# An antibody Fv against a YdhG-like protein

The target was a YdhG-like domain-containing protein from unclassified Candidatus Dadabacteria, possibly a single domain of it. The site spanned several strands and their adjoining loops, mixing aromatic side chains with positively charged arginines.

Target sequence: MTIDEYMAKVPAGRRGRVEEIMGRTRSWFPDARITIRYRIPTFVIGRNWVSVANQKGYVSVYTCSQEHIAPYIEKHPGIKHGTGCLNFRDRDEIDFGDLMEVVSRALTMKKA

Starting antibody: VH: QVQLQESGPGLVKPSETLSLTCTVSGYSSSNFYVENWIRQPFGKGLEWMGYIFLNGSIYFNPSLKNRVTISRDTSKNQFSLKLSSVTAADTAVYYCARIEGQSGFDYWGQGTTVTVSS VL: DIQMTQSPSSLSASVGDRVTITCRASQDIGEFLNWYQQKPGKAPKLLIYYADELQSGVPSRFSGSGSGTDYTFTISSLQPEDIATYFCQQSDSDPQTFGGGTKLEIK

A model of the two together, with the target as the first chain:
Amino acid sequence: MTIDEYMAKVPAGRRGRVEEIMGRTRSWFPDARITIRYRIPTFVIGRNWVSVANQKGYVSVYTCSQEHIAPYIEKHPGIKHGTGCLNFRDRDEIDFGDLMEVVSRALTMKKA
Amino acid sequence: QVQLQESGPGLVKPSETLSLTCTVSGYSSSNFYVENWIRQPFGKGLEWMGYIFLNGSIYFNPSLKNRVTISRDTSKNQFSLKLSSVTAADTAVYYCARIEGQSGFDYWGQGTTVTVSS
Amino acid sequence: DIQMTQSPSSLSASVGDRVTITCRASQDIGEFLNWYQQKPGKAPKLLIYYADELQSGVPSRFSGSGSGTDYTFTISSLQPEDIATYFCQQSDSDPQTFGGGTKLEIK
Repeated sequence: MTIDEYMAKVPAGRRGRVEEIMGRTRSWFPDARITIRYRIPTFVIGRNWVSVANQKGYVSVYTCSQEHIAPYIEKHPGIKHGTGCLNFRDRDEIDFGDLMEVVSRALTMKKA
Repeated sequence: QVQLQESGPGLVKPSETLSLTCTVSGYSSSNFYVENWIRQPFGKGLEWMGYIFLNGSIYFNPSLKNRVTISRDTSKNQFSLKLSSVTAADTAVYYCARIEGQSGFDYWGQGTTVTVSS
Repeated sequence: DIQMTQSPSSLSASVGDRVTITCRASQDIGEFLNWYQQKPGKAPKLLIYYADELQSGVPSRFSGSGSGTDYTFTISSLQPEDIATYFCQQSDSDPQTFGGGTKLEIK
């Protein structure tokens, strides 16, 4: 599966949001490898990764650790999240300045 | 730590459906995981059968020609395998396994032997 | 499907020896290669992921290297408890595929 094939399967109402998150991540980290893993878009620098996926109820940004998302959820306590992912519902606004910090941590920070 | 345990019948008749359940227990803080079925015929290599991603997305090994169904029951912390139209070639040890993050198969069940015989 | 060719299929070595096992993929797998140890009657155990990352709790005598299509697994000083079959596995593309295994024995 290619990135274009993935995007073609994203519902039209979600496609713009997925495209914007991915486009900004590509701009922030132009040297990151972009691939499909477990059938979702994944950015990779060495062993570090961040994935972006359309889900039933939201668009998710997955990281491996709570430490990566902590700055975002501290500033945005109403955002749905797991222990290392942000889940943006259609009504949620995305703060791309704060999202850049999450993605930067996921792609560059060594896990302790 | 996460623990996995396979359960199901050890003997299945040819042409019937093999049905196994994997029960997931223990503590995990991971929110990115992939649950898999993998089998190993006696004295042979490992064959990946398919996975179910945390969001319910499923992918099966094409070599199994649509005989595989994988499902999840989150209320019971279980995921299941069905393999239809079994033959003697499906006799193997069956493992459930879990990937956390983007690593490898971090957690495996102990395996359960399924014999296909009349 | 990506074919994983693992060599040798069996290996005999003495305690203290350096042991090397290789895996070749039929196409570039971008370092998405893992190594497993399987002891008789047991499930496989992940030793190394992403070609060279040691799994937590795995002894430092185990290591991996490689890129593209060619990958190597090394035990720097063989211990008696390292008797097992070793498998490589690619996770770059679905279906995920395993090497045929290397049965390691002590002389």

Numbering runs sequentially along each chain, without an antibody numbering scheme. All structures and changes in binding were predicted by computation, and none was confirmed by measurement. Each variant was built on, and compared with, the best design so far, called the working design.

## The surface around target Tyr38

Heavy Val34Ser + heavy Ser57Asn was predicted to stabilize the complex. Val34 in CDR1 had only packed against target Tyr38, whereas serine's small hydroxyl also hydrogen-bonded to it. In CDR2, Asn57 reached the Tyr38 backbone, where serine had made no steady contact. The pose shifted, and heavy Tyr51 gained backbone partners at target Tyr38 and Arg39. Either replacement may have helped, and both entered the working design.

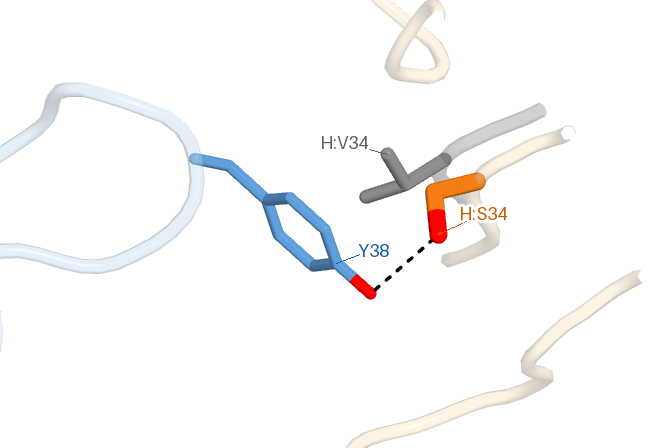
Heavy Val34Ser beside target Tyr38, with the old side chain gray, the new one orange and target residues blue. Each close-up shows one of several predicted models, with close polar atoms joined by dashes; some don't hold up in repeat predictions, and the text doesn't count them.

Heavy Tyr59Asp + light Phe32Tyr made the modelled binder less sticky. Asp59 traded packing on target Arg39 for a salt bridge. In light CDR1, however, Tyr32 kept only target Arg37 of phenylalanine's partners, losing Val44 and Arg47, and neighboring light Glu31 lost its salt bridge to Arg47. These losses may have outweighed the new charge pair.

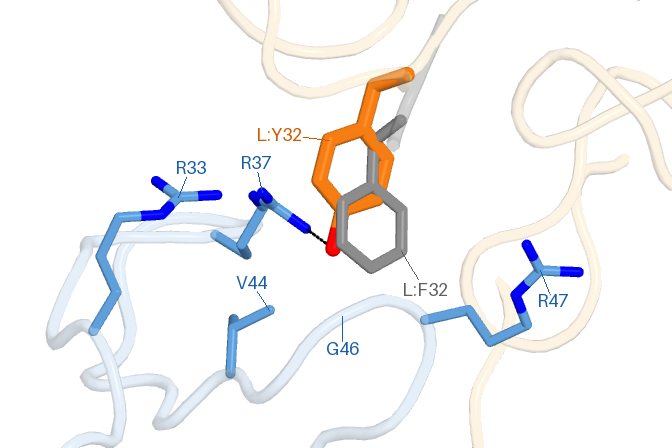
Light Phe32Tyr with target Arg37, Val44 and Arg47.

With heavy Phe32Ser + light Gly30Phe present, the binder's hold was expected to loosen. Heavy Phe32 had nestled among target Tyr38, Trp49 and Tyr62, but serine reached only Trp49. Light Phe30 leaned on target Arg33, which glycine had hardly met, and the pose moved. The emptied aromatic patch was a plausible cost.

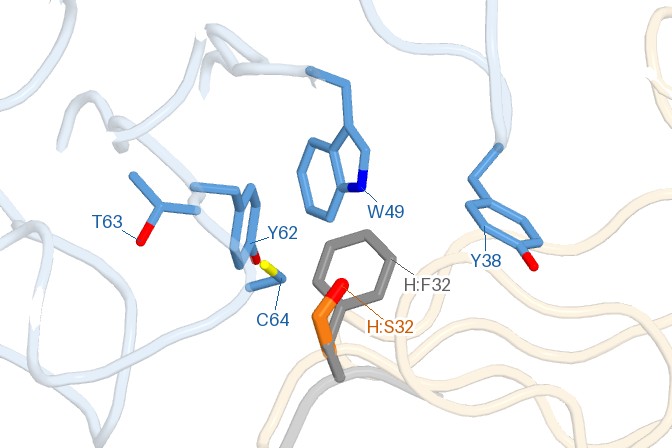
Heavy Phe32Ser with target Tyr38, Trp49 and Tyr62.

The prediction for heavy Phe53Tyr + light Asp92Ser was sharply weaker binding. Phe53 had rested on target Tyr38 and Tyr62, while Asp92 in light CDR3 had formed salt bridges with target Arg33 and Arg37. Serine removed that charge, but the variant had no reliable pose, so its contacts could not explain the result.

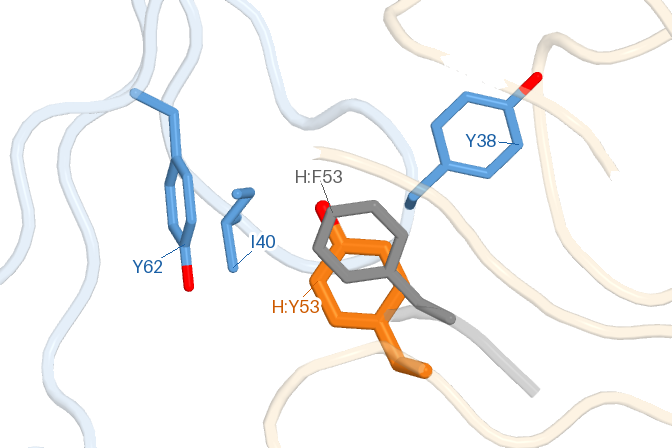
Heavy Phe53Tyr with target Tyr38, Ile40 and Tyr62.

## The target backbone from Ile36 to Arg39

Light Glu31Gln + light Asp94Gly greatly reduced predicted binding. Glu31 had paired with target Arg47, and Asp94 had lain against Arg37 while hydrogen-bonding to the target backbone at Ile36, Tyr38 and Arg39. Neither neutral replacement kept a steady contact, suggesting that one or both acids mattered on this positive surface.

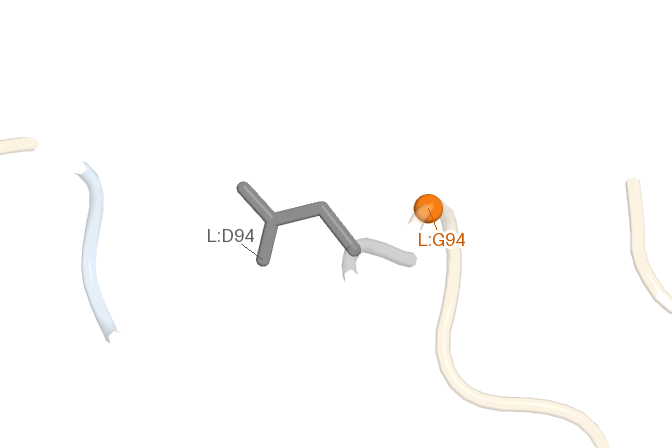
Light Asp94Gly, with the old binder laid onto the new pose and no target residue close enough to draw.

Light Ile29Glu + light Asp94Tyr strongly destabilized the modelled complex. Ile29 had only grazed target Arg33, and glutamate found no lasting partner. Tyr94 packed on target Tyr38 but made none of aspartate's backbone hydrogen bonds. With the glycine result, this hinted that position 94 needed a short hydrogen-bond acceptor.

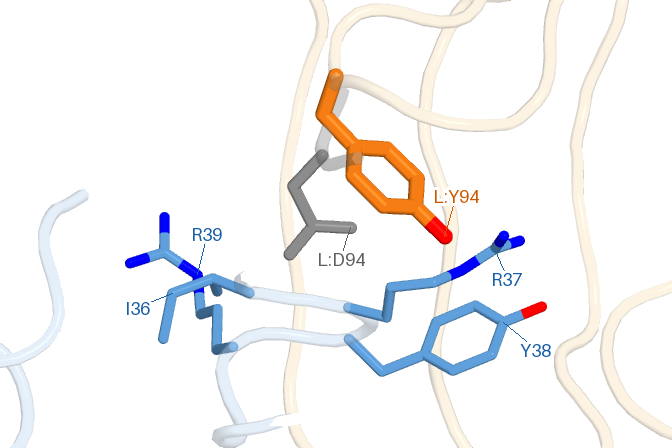
Light Asp94Tyr with target Ile36, Arg37, Tyr38 and Arg39.

Heavy Asn57Ser + light Gln55Tyr left the binder far less sticky in the prediction. Returning to the shorter serine removed the hydrogen bond to the target Tyr38 backbone. Light position 55 had no steady target contact with either side chain. The lost bond was the visible explanation, although an indirect effect of tyrosine remained possible.

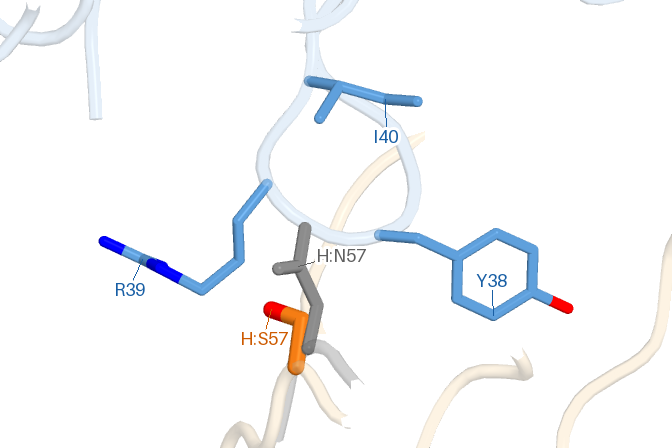
Heavy Asn57Ser with target Tyr38, Arg39 and Ile40.

## Target Thr83 to Cys85 and the neighboring aromatics

Provided heavy Asn31Asp + heavy Gln102Leu was present, the hold was predicted to tighten. Asn31 had merely packed on target Thr83, while aspartate hydrogen-bonded to the backbone of Thr83, Gly84 and Cys85, a good setting for a carboxylate that can accept from backbone NH groups. In CDR3, Leu102 retained glutamine's packing on target Arg37 and Trp49 with a more hydrophobic side chain. Heavy Tyr51 lost its backbone bonds, yet the pair came out ahead and was carried forward.

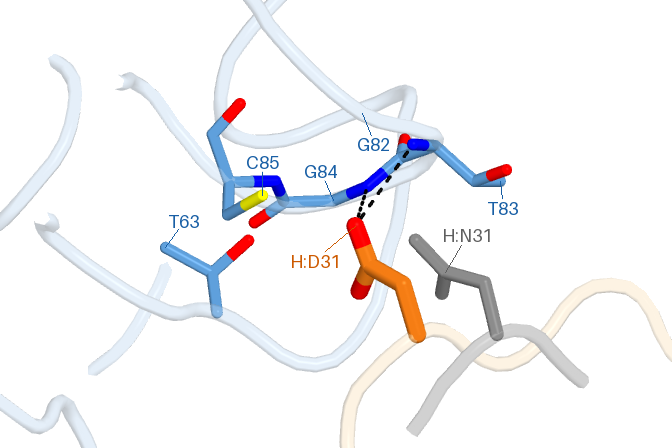
Heavy Asn31Asp with target Thr83, Gly84 and Cys85.

For heavy Asp31Pro + light Ser91Asn, computed binding was down. Proline packed on target Cys64, Thr83 and Gly84, but its ring could not reproduce aspartate's hydrogen bonds, and heavy Ser29 lost its bond to Thr83. Light Asn91 also gave up serine's backbone bond to target Arg37. Either loss could have contributed.

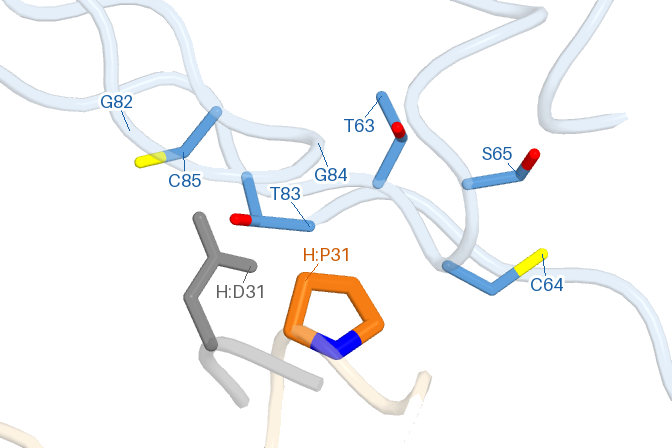
Heavy Asp31Pro with target Cys64, Thr83, Gly84 and Cys85.

Heavy Phe32Tyr + heavy Phe53Leu cut predicted binding severely. Phe32 had touched target Tyr38, Trp49 and Tyr62, and Phe53 had covered Tyr38 and Ile40. Adding a hydroxyl to one ring and removing the other may have spoiled that fit, but no dependable pose emerged to show how.

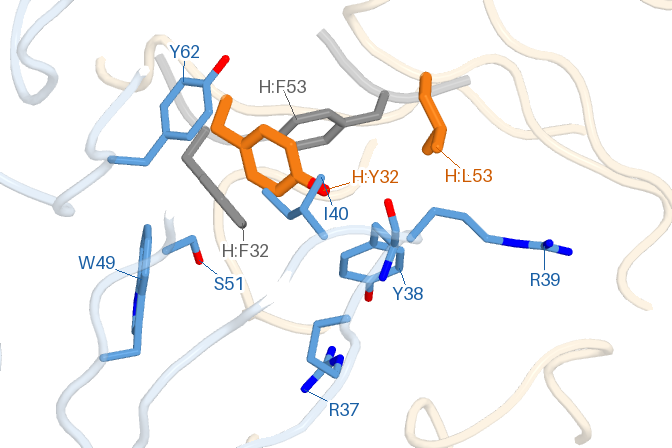
Heavy Phe32Tyr + heavy Phe53Leu with target Tyr38, Ile40, Trp49 and Tyr62.

Heavy Phe53Asn + light Asp92Glu was computed to destabilize the complex greatly. A small polar group replaced the ring on target Tyr38 and Ile40, while the acid that had paired with target Arg33 grew longer. The binder could not be placed with confidence, leaving the cause unresolved.

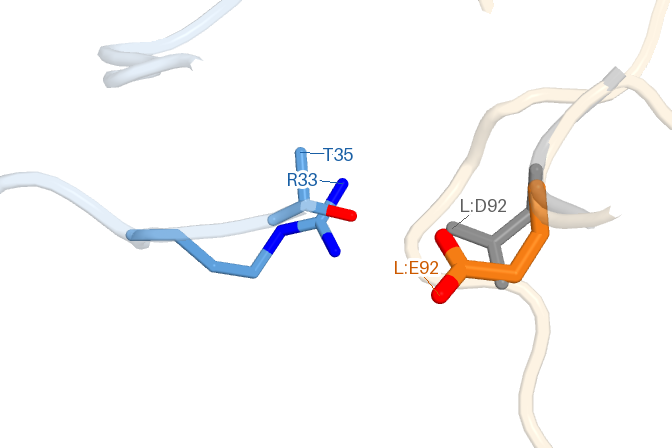
Light Asp92Glu with target Arg33 and Thr35, the variant laid onto the earlier design's pose.

## The arginines flanking target Tyr38

Heavy Tyr59Phe + heavy Ile99Arg rendered the modelled binder much less sticky. Position 59 only brushed target Arg39 with either ring. In CDR3, Arg99 hydrogen-bonded to target Tyr38, which isoleucine had scarcely reached. The contacts did not explain so large a drop, though adding positive charge near the target's arginines may have been costly.

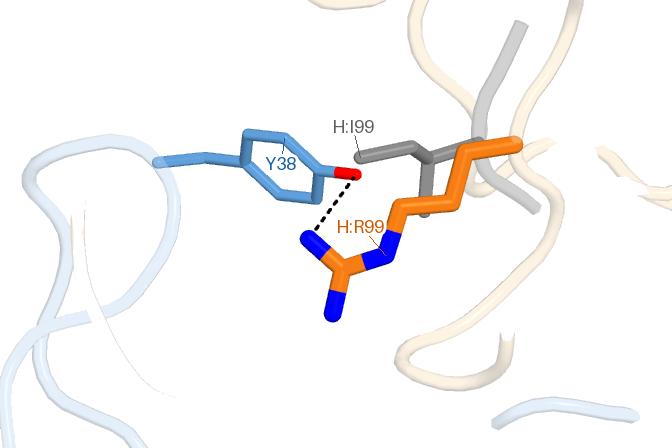
Heavy Ile99Arg beside target Tyr38.

Given heavy Tyr59Asp + light Pro95Leu, the hold was expected to tighten. Asp59 turned a glancing contact with target Arg39 into a salt bridge, and heavy Leu102 gained packing on Tyr38. Light position 95 had no steady target contact before or after, though removing proline could have altered CDR3. Both replacements joined the working design. Asp59 had fared worse alongside light Phe32Tyr, so its companion or the surrounding design apparently mattered.

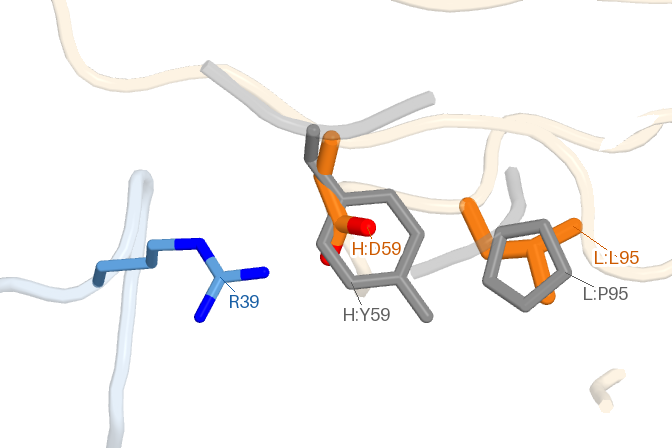
Heavy Tyr59Asp + light Pro95Leu, with target Arg39.

The call for heavy Ile58Thr + light Ser91Asp was lower predicted binding. Both positions kept their backbone hydrogen bonds, to target Arg39 and Arg37 respectively, and Asp91 added a salt bridge to Arg37. Meanwhile, heavy Asn57 slipped off Arg39 and heavy Leu102 off Tyr38. The extra charge pair perhaps failed to repay that lost packing.

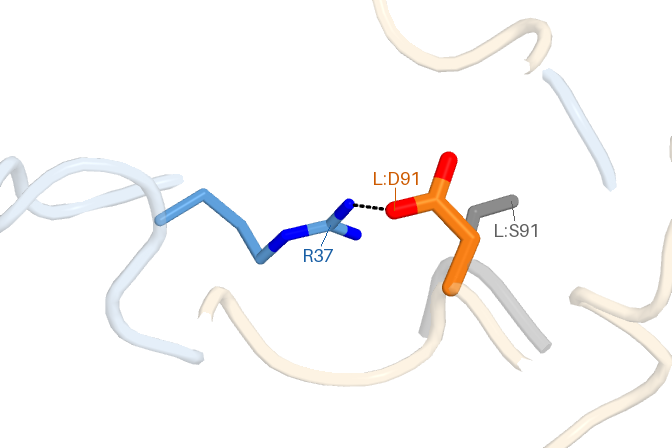
Light Ser91Asp beside target Arg37.

Heavy Ser34Asp + light Tyr50Leu markedly reduced modelled binding. Asp34 still packed on target Tyr38 but exchanged serine's hydrogen bond for a salt bridge to Arg37. In light CDR2, Leu50 touched target Gly46 where tyrosine had lain on Arg47, and light Glu31 lost its packing on both. A charge at position 34 or the missing ring could have been responsible.

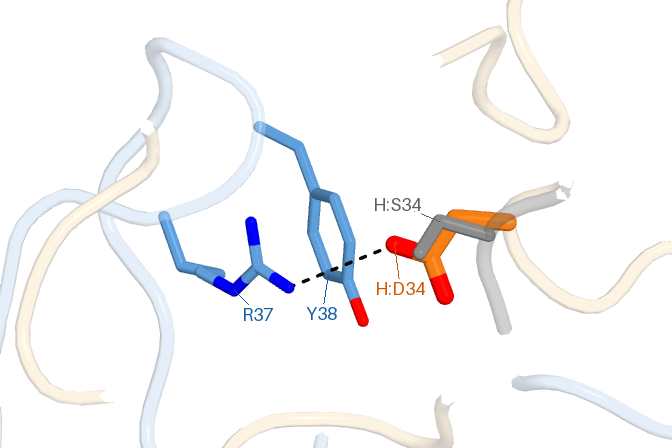
Heavy Ser34Asp with target Arg37 and Tyr38, the old binder laid onto the new pose.

Heavy Phe53Ile + light Asp92Tyr was predicted to destabilize the complex. Isoleucine kept target Tyr38 but no longer reached Ile40. Tyr92 only skimmed target Arg33 and Arg37, losing a salt bridge and a backbone hydrogen bond, and light Glu31 parted from Arg47. Both reduced hydrophobic cover and lost charge pairing were plausible causes.

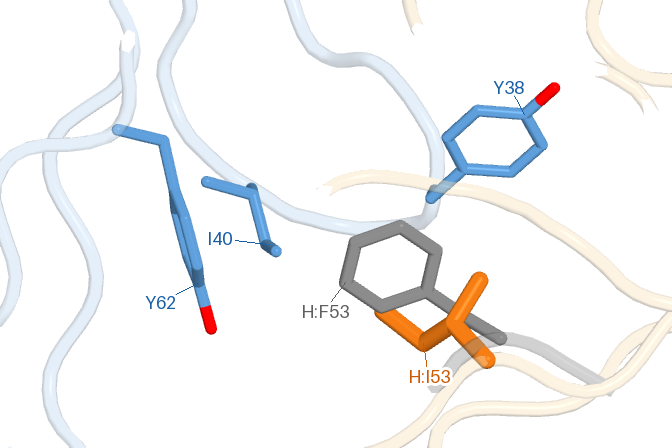
Heavy Phe53Ile with target Tyr38, Ile40 and Tyr62.

Heavy Ser34Arg + heavy Asp59Lys made the binder far less sticky by prediction. Long, positive side chains replaced the serine bonded to target Tyr38 and the aspartate paired with Arg39. Crowding and repulsion were reasonable guesses, but there was no trustworthy pose to check them against.

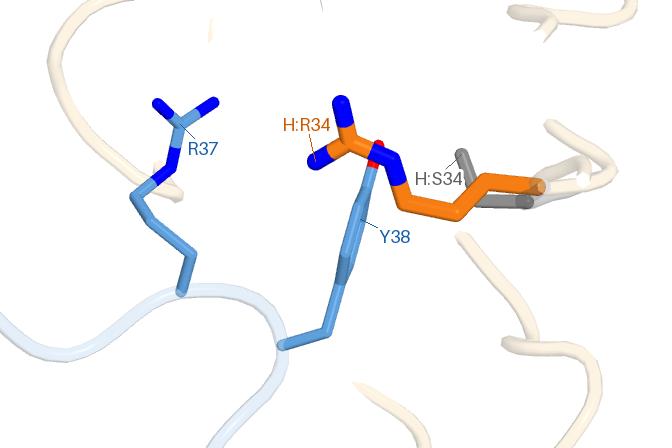
Heavy Ser34Arg with target Arg37 and Tyr38, the variant laid onto the earlier design's pose.

## The whole interface

The best design carried heavy Asn31Asp + Val34Ser + Ser57Asn + Tyr59Asp + Gln102Leu and light Pro95Leu. It was predicted to bind far better than the starting antibody, with a confidently modelled interface.

Final antibody: VH: QVQLQESGPGLVKPSETLSLTCTVSGYSSSDFYSENWIRQPFGKGLEWMGYIFLNGNIDFNPSLKNRVTISRDTSKNQFSLKLSSVTAADTAVYYCARIEGLSGFDYWGQGTTVTVSS VL: DIQMTQSPSSLSASVGDRVTITCRASQDIGEFLNWYQQKPGKAPKLLIYYADELQSGVPSRFSGSGSGTDYTFTISSLQPEDIATYFCQQSDSDLQTFGGGTKLEIK

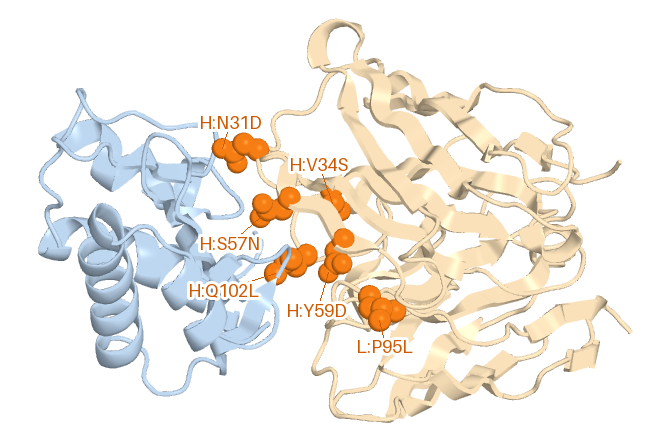
The final complex, with the target pale blue, the binder pale orange and side chains that differ from the start as orange spheres.

Because replacements came in pairs, preferences at single positions remained inferences. The predictions favored hydrophobic cover over target Tyr38, Ile40, Trp49 and Tyr62, supplied by heavy Phe32, Phe53 and Leu102. They also favored compact hydrogen-bonding side chains: heavy Ser34 at target Tyr38, heavy Asn57 and light Asp94 at its backbone, and heavy Asp31 at the backbone of target Thr83 and Gly84.

Around this center, the favored design matched arginines with acids. Heavy Asp59 met target Arg39, light Asp92 met Arg33, light Asp94 met Arg37, and light Glu31, Asp52 and Glu53 surrounded Arg47. Light Phe32 and Tyr50 added packing on target Val44 and Arg47.

The predictions argued against replacing those aromatic rings, neutralizing the established acids or bringing positive charge toward the site. Nor did they reward every added acid: variants with aspartate at heavy 34 or light 91 gained a salt bridge to target Arg37, lost other contacts and were predicted to bind less well.